Scientist: The target is a GntR-type helix-turn-helix domain protein from Eubacteriales. Our antibody Fv faces a site made of helices and their connecting loops.

Target sequence: MKADQGNNLSEMVYHYLLDMILSMKIKPGDRIPEARIATQFGISRTPIRDAMKQLANDGILNIYPNRFAEVKM

Starting Fv: VH: EVQLVESGGGLVQPGGSLRLSCAASGFTINDLPIHWVRQAPGKGLEWVASITPKYGYISYADSVKGRFTISADTSKNTAYLQMNSLRAEDTAVYYCARIEEPPNPASDDPPGWAYWGQGTLVTVSS VL: DIQMTQSPSSLSASVGDRVTITCRASQSIDGDLAWYQQKPGKAPKLLIYSTSKLQSGVPSRFSGSRSGTDFTLTISSLQPEDFATYYCQQYDSGSGYTFGQGTKVEIK

Co-folded model of the target and the binder:
């Protein structure tokens, strides 16, 4: 259950974040609101961090030391 | 107006079962978590279980794992707590609760549990 | 598991007093900490979320702060309606949801 749910949750968070970024609800230079998303969806931070890594690999986020990410220009 | 109303509490013998309901109005129980919290007489608050119905993400406190099952029926806008193999220490008022709708997508402030029902009493006694 | 230890367990104070309740986390946590007020026979009422954010409709005499793993609820001038039990809660979903054991505030 957790492995399947973790993969599905990471993909869900990826698309949620992408939609927020493309609609400018999270703007270039903003940090990703990891704590709020975890609480809002009732999930751990792990699938959120996995989604942030994938967005960074796709060139949409910058990930910095101390584990924050922000939207690229 | 957001409301949560618990029902299904009552007196049950040890080893017995009960099903609690948390009926929601003023919002749809789809994409926000619903939490069950209990309070034994004269004691503090203890989290029991949570569900986020849209994604099926479920978690349980260790004290109830394997005995309690949380579920939701979105067509009835209701969450459920199926309690099996009940013990005397499960005696408590059971509340359901949820967060306030997040207002700002860019804010990192996690909303607290602003909405609570009135509670339903479960008594497990011979 | 994160444990939240409140102190004191109970206190008595007069109307107008400044009251401070402390909640200590057993390990470092993020700012996912809330304070609730509960009166006898009632559901808990959210006062403070995200460590220091005042919930809408809550009087400004309530405030929250943090120093390391110590979280503090302050009532700047105690009112008769503040007789209640207060709970802190750690609510990071990945760590479970943990309440302190409660602090009973009695008005002299």
């Amino acid at each position: 259950m957790k492995a399947d749910q973790g993969n599905n949750l990471s993909e869900m968070v990826y698309h949620y974040l992408l939609d927020m970024i493309l609609s400018m609800k999270i703007k270039p230079g903003d940090r990703i609101p990891e704590a709020r998303i975890a609480t809002q969806f009732g999930i751990s931070r792990t699938p959120i961090r996995d989604a942030m890594k994938q967005l960074a690999n796709d060139g949409i986020l910058n990930i910095y030391p101390n584990r924050f990410a922000e939207v690229k220009m | 107006e957001v409301q949560l109303v618990e029902s299904g509490g009552g007196l049950v013998q040890p080893g017995g079962s009960l099903r609690l309901s948390c009926a929601a109005s003023g919002f749809t129980i789809n994409d926000l978590p619903i939490h069950w919290v209990r309070q034994a007489p004269g004691k503090g608050l203890e989290w029991v279980a949570s569900i986020t119905p849209k994604y099926g993400y479920i978690s349980y406190a260790d004290s109830v794992k394997g005995r309690f099952t949380i579920s939701a029926d979105t067509s009835k806008n209701t969450a459920y707590l199926q309690m099996n193999s009940l013990r005397a220490e499960d005696t408590a008022v059971y509340y359901c609760a949820r967060i306030e709708e997040p207002p700002n997508p860019a804010s990192d402030d996690p909303p607290g549990w602003a909405y609570w029902g009135q509670g339903t009493l479960v008594t497990v006694s011979s | 598991d994160i444990q939240m230890t409140q102190s004191p367990s109970s206190l008595s104070a007069s109307v107008g007093d400044r009251v401070t309740i402390t909640c200590r986390a057993s390990q470092s946590i993020d700012g996912d900490l809330a304070w609730y007020q509960q009166k006898p026979g009632k559901a808990p009422k959210l006062l403070i979320y995200s460590t220091s954010k005042l919930q809408s409709g809550v009087p400004s005499r309530f405030s929250g702060s943090r120093s390391g793993t110590d979280f503090t609820l302050t009532i700047s001038s105690l009112q008769p309606e503040d007789f209640a039990t207060y709970y802190c809660q750690q609510y990071d979903s990945g760590s479970g949801y943990t309440f302190g054991q409660g602090t009973k505030v009695e008005i002299k």

Colleague: The structures and binding changes here are all computed, with none measured experimentally. H: and L: mark the binder's heavy and light chains, and unprefixed residues are the target's. Numbering is sequential along each chain, and the template is the best design so far.

Scientist: In CDR-H3, H:Asp108 rests against Pro33 and Ala35 and hydrogen-bonds to the Glu34 and Ala35 backbone. Does H:D108N strengthen or weaken the complex?

Colleague: It strengthens the predicted complex, giving a new template. Asparagine keeps both bonds and the Pro33 contact. Its neutral amide can donate as well as accept hydrogen bonds, which may suit exposed backbone.

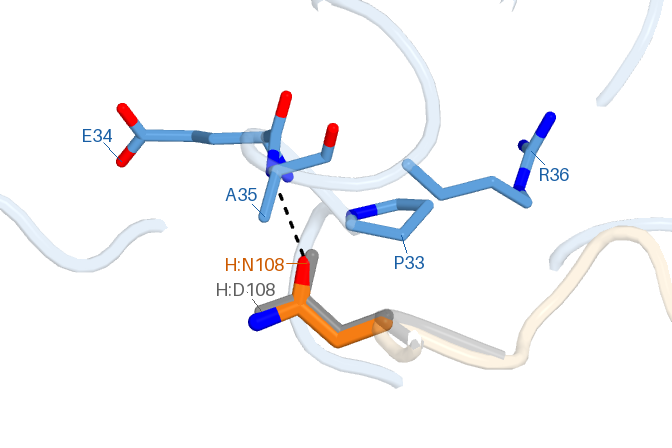
H:D108N beside Pro33 through Arg36, with the old side chain gray, the new orange and target residues blue. In every panel, a dashed line is a polar contact in that particular model; the text goes by what most predictions agree on, which may be fewer bonds.

Scientist: H:Asn104 grazes Arg36, and L:Asp92 forms a salt bridge with Arg45. Does H:N104D/L:D92Y bind better?

Colleague: Yes, predicted binding rises, and both replacements join the template. H:Asp104 still only grazes Arg36, while L:Tyr92 lies against Arg45. H:Asn108 gains a bond to the Arg36 backbone, and L:Ser93 to that of Ala38. With other aspartates nearby, Arg45 may welcome an aromatic neighbor, though neither replacement is isolated.

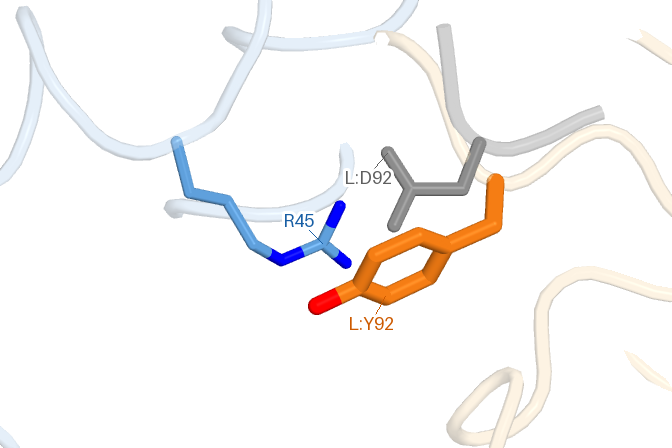
L:D92Y beside Arg45.

Scientist: In CDR-H2, H:Tyr57 contacts Gly42 and Ile43. H:Y57H would impair recognition. True?

Colleague: Not true; modelled recognition stays about steady, and the template is unchanged. Histidine keeps Ile43 and hydrogen-bonds to the Gly42 backbone, perhaps offsetting its smaller packing surface.

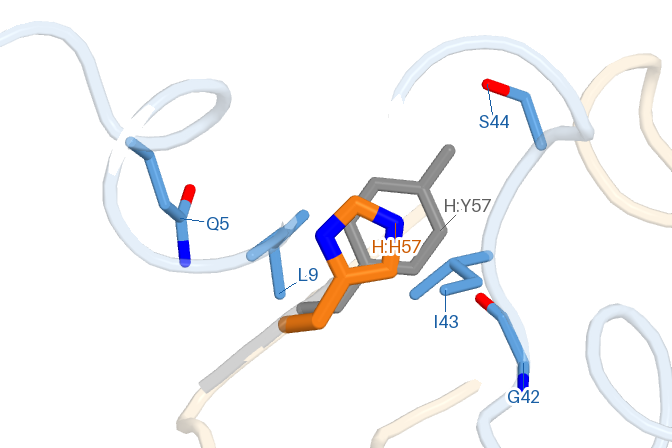
H:Y57H near Leu9, Gly42 and Ile43.

Scientist: H:Asn108 bonds to the backbone from Glu34 to Arg36, and L:Asp32 pairs with Arg45. Does H:N108S/L:D32E give better affinity than the template?

Colleague: No, predicted affinity is far poorer. Glutamate preserves the salt bridge, but serine loses the backbone bonds, probably because it is too short.

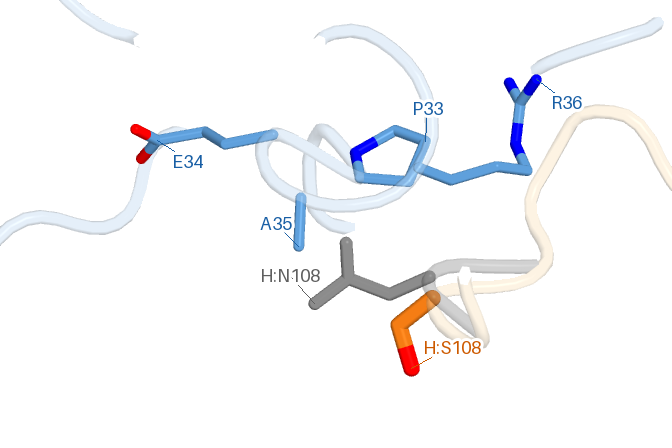
H:N108S beside Pro33 through Arg36.

Scientist: H:Tyr57 touches Gly42 and Ile43, H:Asp104 skims Arg36, and the H:Ser107 backbone bonds to that arginine. Explain whether H:Y57F/H:D104M/H:S107G gains or loses affinity.

Colleague: It is predicted to lose a great deal. The binder shifts, with phenylalanine against Leu9, Met12, Val13, Phe41 and Ile43, and methionine against Lys25 and Arg36. The bonds from H:107 to Arg36 and H:Thr52 to the Phe41 backbone disappear. Glycine may loosen the loop, outweighing the added packing.

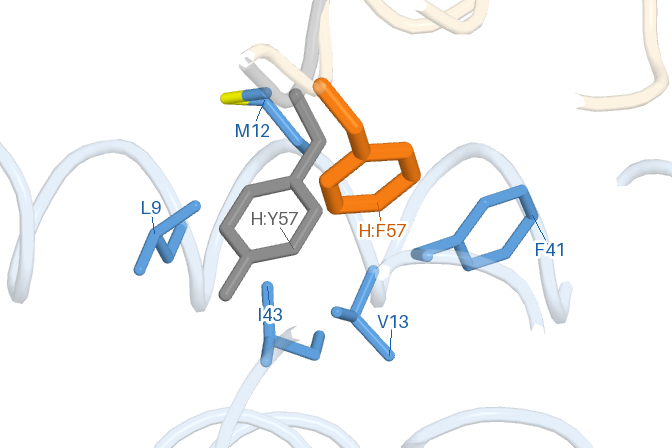
H:Y57F near Leu9, Met12 and Phe41, with the old binder overlaid on the new pose.

Scientist: H:Ile99 sits against Thr39, while H:Asp104 hardly reaches Arg36. In your view, does H:I99L/H:D104G make the binder stick better?

Colleague: No, computed binding worsens. Leucine nearly loses Thr39, and although the glycine backbone bonds to Arg36, H:Ser107 stops doing so. Altered branching and extra flexibility could each disturb CDR-H3.

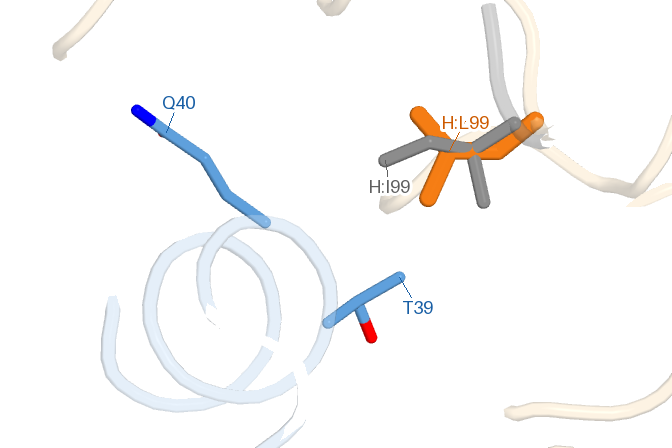
H:I99L beside Thr39 and Gln40.

Scientist: H:Ile99 and L:Tyr91 both contact Thr39. Does H:I99H/L:Y91L strengthen or weaken the complex?

Colleague: It greatly weakens the modelled complex. Leucine retains Thr39, but histidine leaves it and only brushes Gln40, and L:Ser93 loses its Ala38 bond. A polar ring may fit poorly in isoleucine's place.

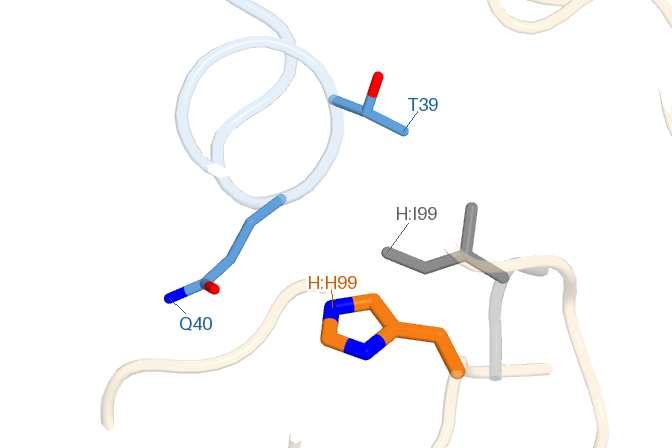
H:I99H beside Thr39 and Gln40.

Scientist: H:Pro105 touches Met20 and Lys25, and its backbone bonds to Arg36. H:Asn108 holds the Glu34 to Arg36 backbone. Does H:P105F/H:N108L bind better?

Colleague: No, it is expected to bind far worse. Phenylalanine keeps the packing without the Arg36 bond, and leucine meets Arg31 and Pro33 but has no polar group. The missing hydrogen bonds are the likely cost.

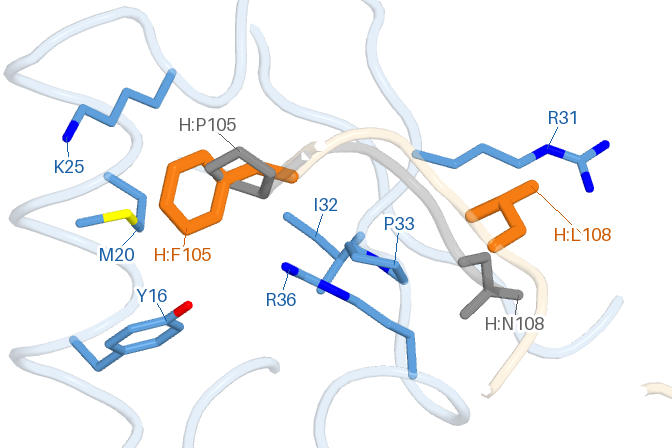
H:P105F/H:N108L near Met20, Lys25, Pro33 and Arg36.

Scientist: H:Tyr55 lies against Met12 and Phe41, and H:Asn108 has those same backbone bonds. H:Y55S/H:N108F would impair recognition. True?

Colleague: True, predicted recognition suffers. Serine keeps Met12 and bonds to the Phe41 backbone, while phenylalanine covers Arg31, Ile32 and Pro33. Packing again seems a poor substitute for asparagine's bonds, though losing tyrosine may also matter.

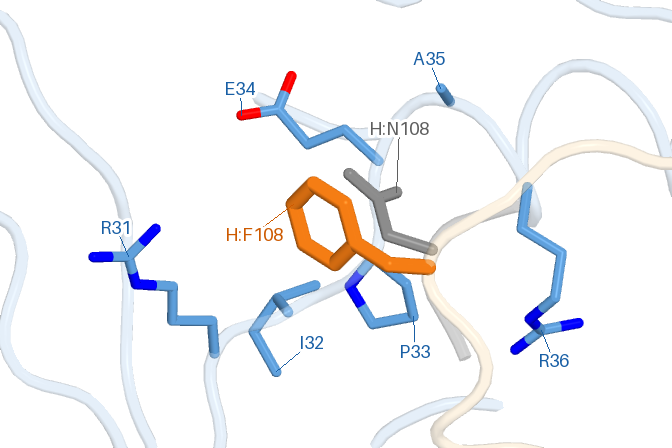
H:N108F beside Arg31 through Arg36.

Scientist: H:Ile99 contacts Thr39, H:Pro105 contacts Met20 and Lys25, and the H:Pro105 and H:Ser107 backbones bond to Arg36. Does H:I99N/H:P105F/H:S107W give better affinity than the template?

Colleague: No, computed affinity is much poorer. The binder cannot be placed reliably, so contacts offer no explanation.

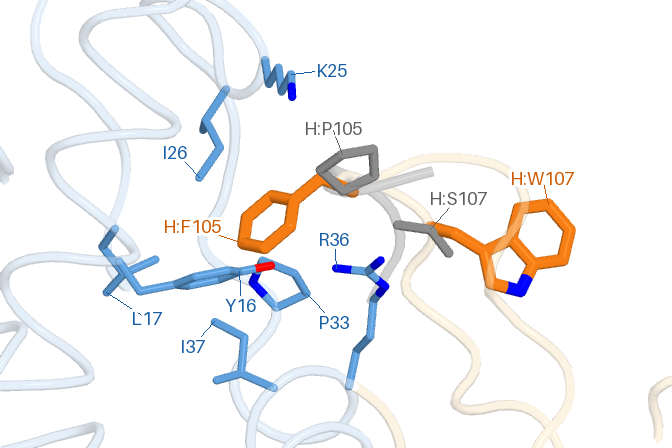
H:P105F/H:S107W shown with Tyr16, Lys25, Pro33 and Arg36.

Scientist: H:Pro110 touches Ala35 and Thr39, H:Pro111 touches Thr39, and L:Asp32 pairs with Arg45. Does H:P110A/H:P111Y/L:D32A gain or lose affinity, and why?

Colleague: It loses predicted affinity. H:Ala110 keeps only Thr39, H:Tyr111 meets Arg36, and L:Ala32 gives up the salt bridge. Lost charge and proline rigidity may both contribute, despite a new bridge between H:Lys54 and Asp19.

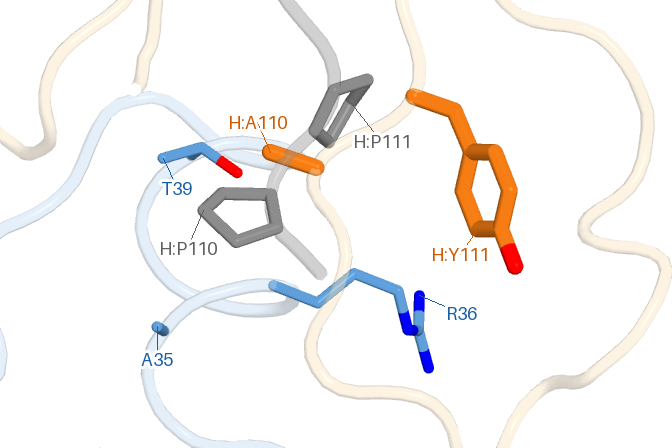
H:P110A/H:P111Y beside Ala35, Arg36 and Thr39.

Scientist: In CDR-H1, H:Pro33 rests on Gly42, while H:Tyr55 covers Met12 and Phe41. Would you expect H:P33A/H:Y55S to stick better?

Colleague: No, modelled binding is worse. Alanine touches Phe41 and makes a backbone-to-backbone bond with Gln40, but serine retains only Met12. H:Ile99 and H:Pro111 also lose Thr39, so reduced packing may be responsible.

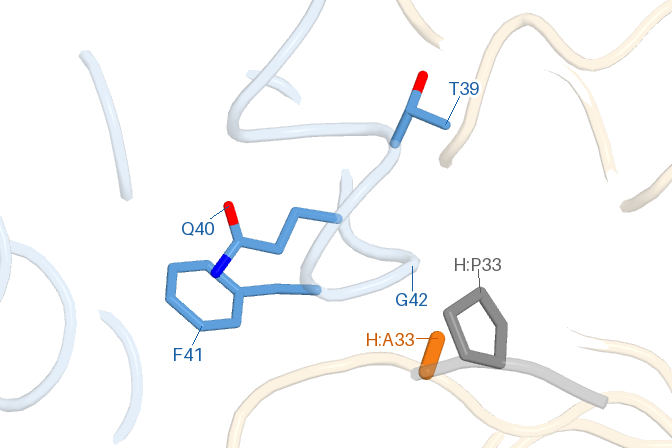
H:P33A beside Thr39 through Gly42.

Scientist: H:Tyr57 contacts Gly42 and Ile43; H:Pro105 contacts Met20, Lys25 and Arg36; and L:Tyr91 contacts Thr39. Does H:Y57H/H:P105Y/L:Y91G strengthen or weaken the complex?

Colleague: It strengthens the predicted complex, and all three replacements enter the template. Histidine lies against Met12 and Phe41, bonding to the latter's backbone. H:Tyr105 keeps proline's packing and its backbone bond to Arg36, while glycine scarcely reaches Thr39. H:Lys54 pairs with Asp19, and H:Tyr55 gains Tyr16. Removing the light-chain ring may let the binder settle differently. H:Y57H alone is about neutral, so the gain seems to need at least one companion replacement.

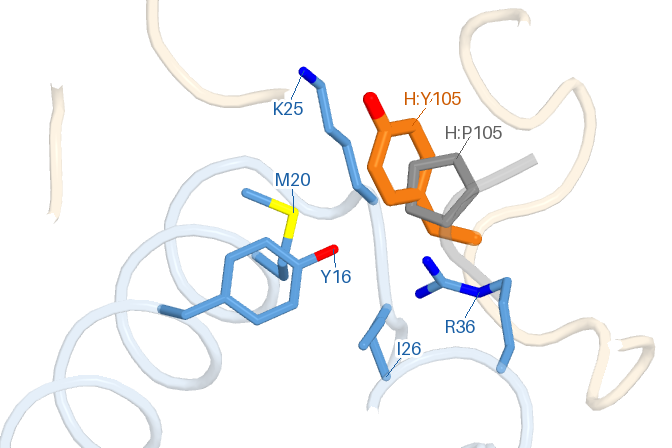
H:P105Y near Met20, Lys25 and Arg36.

Scientist: H:Thr52 touches Phe41, H:His57 bonds to its backbone, and H:Asn108 holds the Glu34 to Arg36 backbone. Does H:T52M/H:H57L/H:N108L bind better?

Colleague: No, predicted binding falls. Methionine retains Phe41, H:Leu57 retains Met12 and Phe41, and H:Leu108 touches Pro33. Neither leucine side chain can hydrogen-bond, which probably explains the decline.

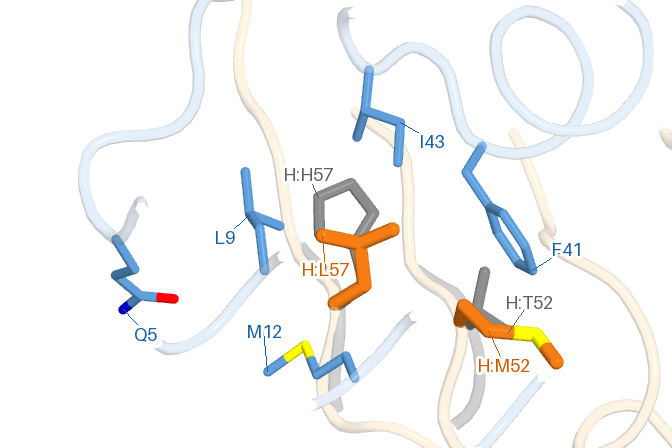
H:T52M/H:H57L near Met12, Phe41 and Ile43.

Scientist: H:Asp31 only brushes Lys25 and Gln40. H:D31S would impair recognition. True?

Colleague: Not true; computed recognition is roughly unchanged, and the template stays. Serine merely skims Tyr16, Gln40 and Phe41, suggesting a peripheral position.

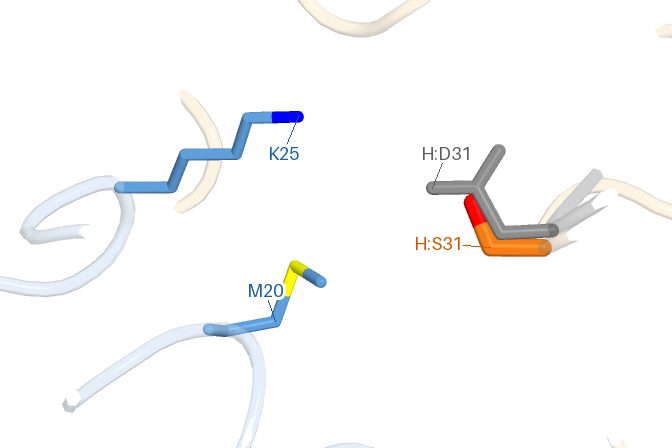
H:D31S shown with Met20 and Lys25.

Scientist: Which design comes out best overall?

Colleague: The one carrying H:Y57H/H:N104D/H:P105Y/H:D108N/L:Y91G/L:D92Y. It is predicted to bind far better than the starting Fv, with a confidently modelled interface.

Its sequence: VH: EVQLVESGGGLVQPGGSLRLSCAASGFTINDLPIHWVRQAPGKGLEWVASITPKYGHISYADSVKGRFTISADTSKNTAYLQMNSLRAEDTAVYYCARIEEPPDYASNDPPGWAYWGQGTLVTVSS VL: DIQMTQSPSSLSASVGDRVTITCRASQSIDGDLAWYQQKPGKAPKLLIYSTSKLQSGVPSRFSGSRSGTDFTLTISSLQPEDFATYYCQQGYSGSGYTFGQGTKVEIK

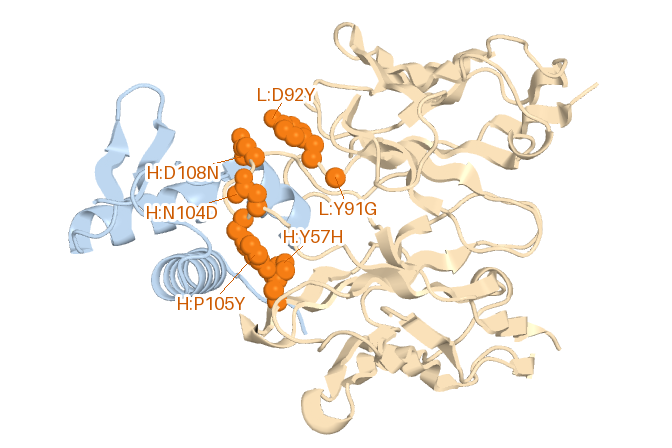
The whole final complex, with the target pale blue, the binder pale orange and side chains that differ from the start as orange spheres.

Scientist: What does this target want from a binder?

Colleague: The predictions favor hydrogen bonds to its exposed backbone, surrounded by packing. Asparagine at H:108, facing Glu34 through Arg36, has the clearest support. Other preferences come from combined replacements, so they are less certain: histidine at H:57 and tyrosine at H:55 against Met12 and Phe41, tyrosine at H:105 against Met20 and Lys25, and a CDR-H3 backbone that bonds to Arg36 from H:105 and H:107.

The favored design also keeps isoleucine at H:99 and prolines at H:110 and H:111 around Thr39 and Gln40. Its charges complement the target's, pairing H:Lys54 with Asp19, H:Glu101 with Lys25, and L:Asp30 with Arg45.

The predictions disfavor the combinations that put serine or a hydrophobic residue at H:108, replace H:Ile99 or H:Tyr55, or introduce glycine at H:104 or H:107. Above all, they argue against trading bonds to the target's backbone for hydrophobic bulk.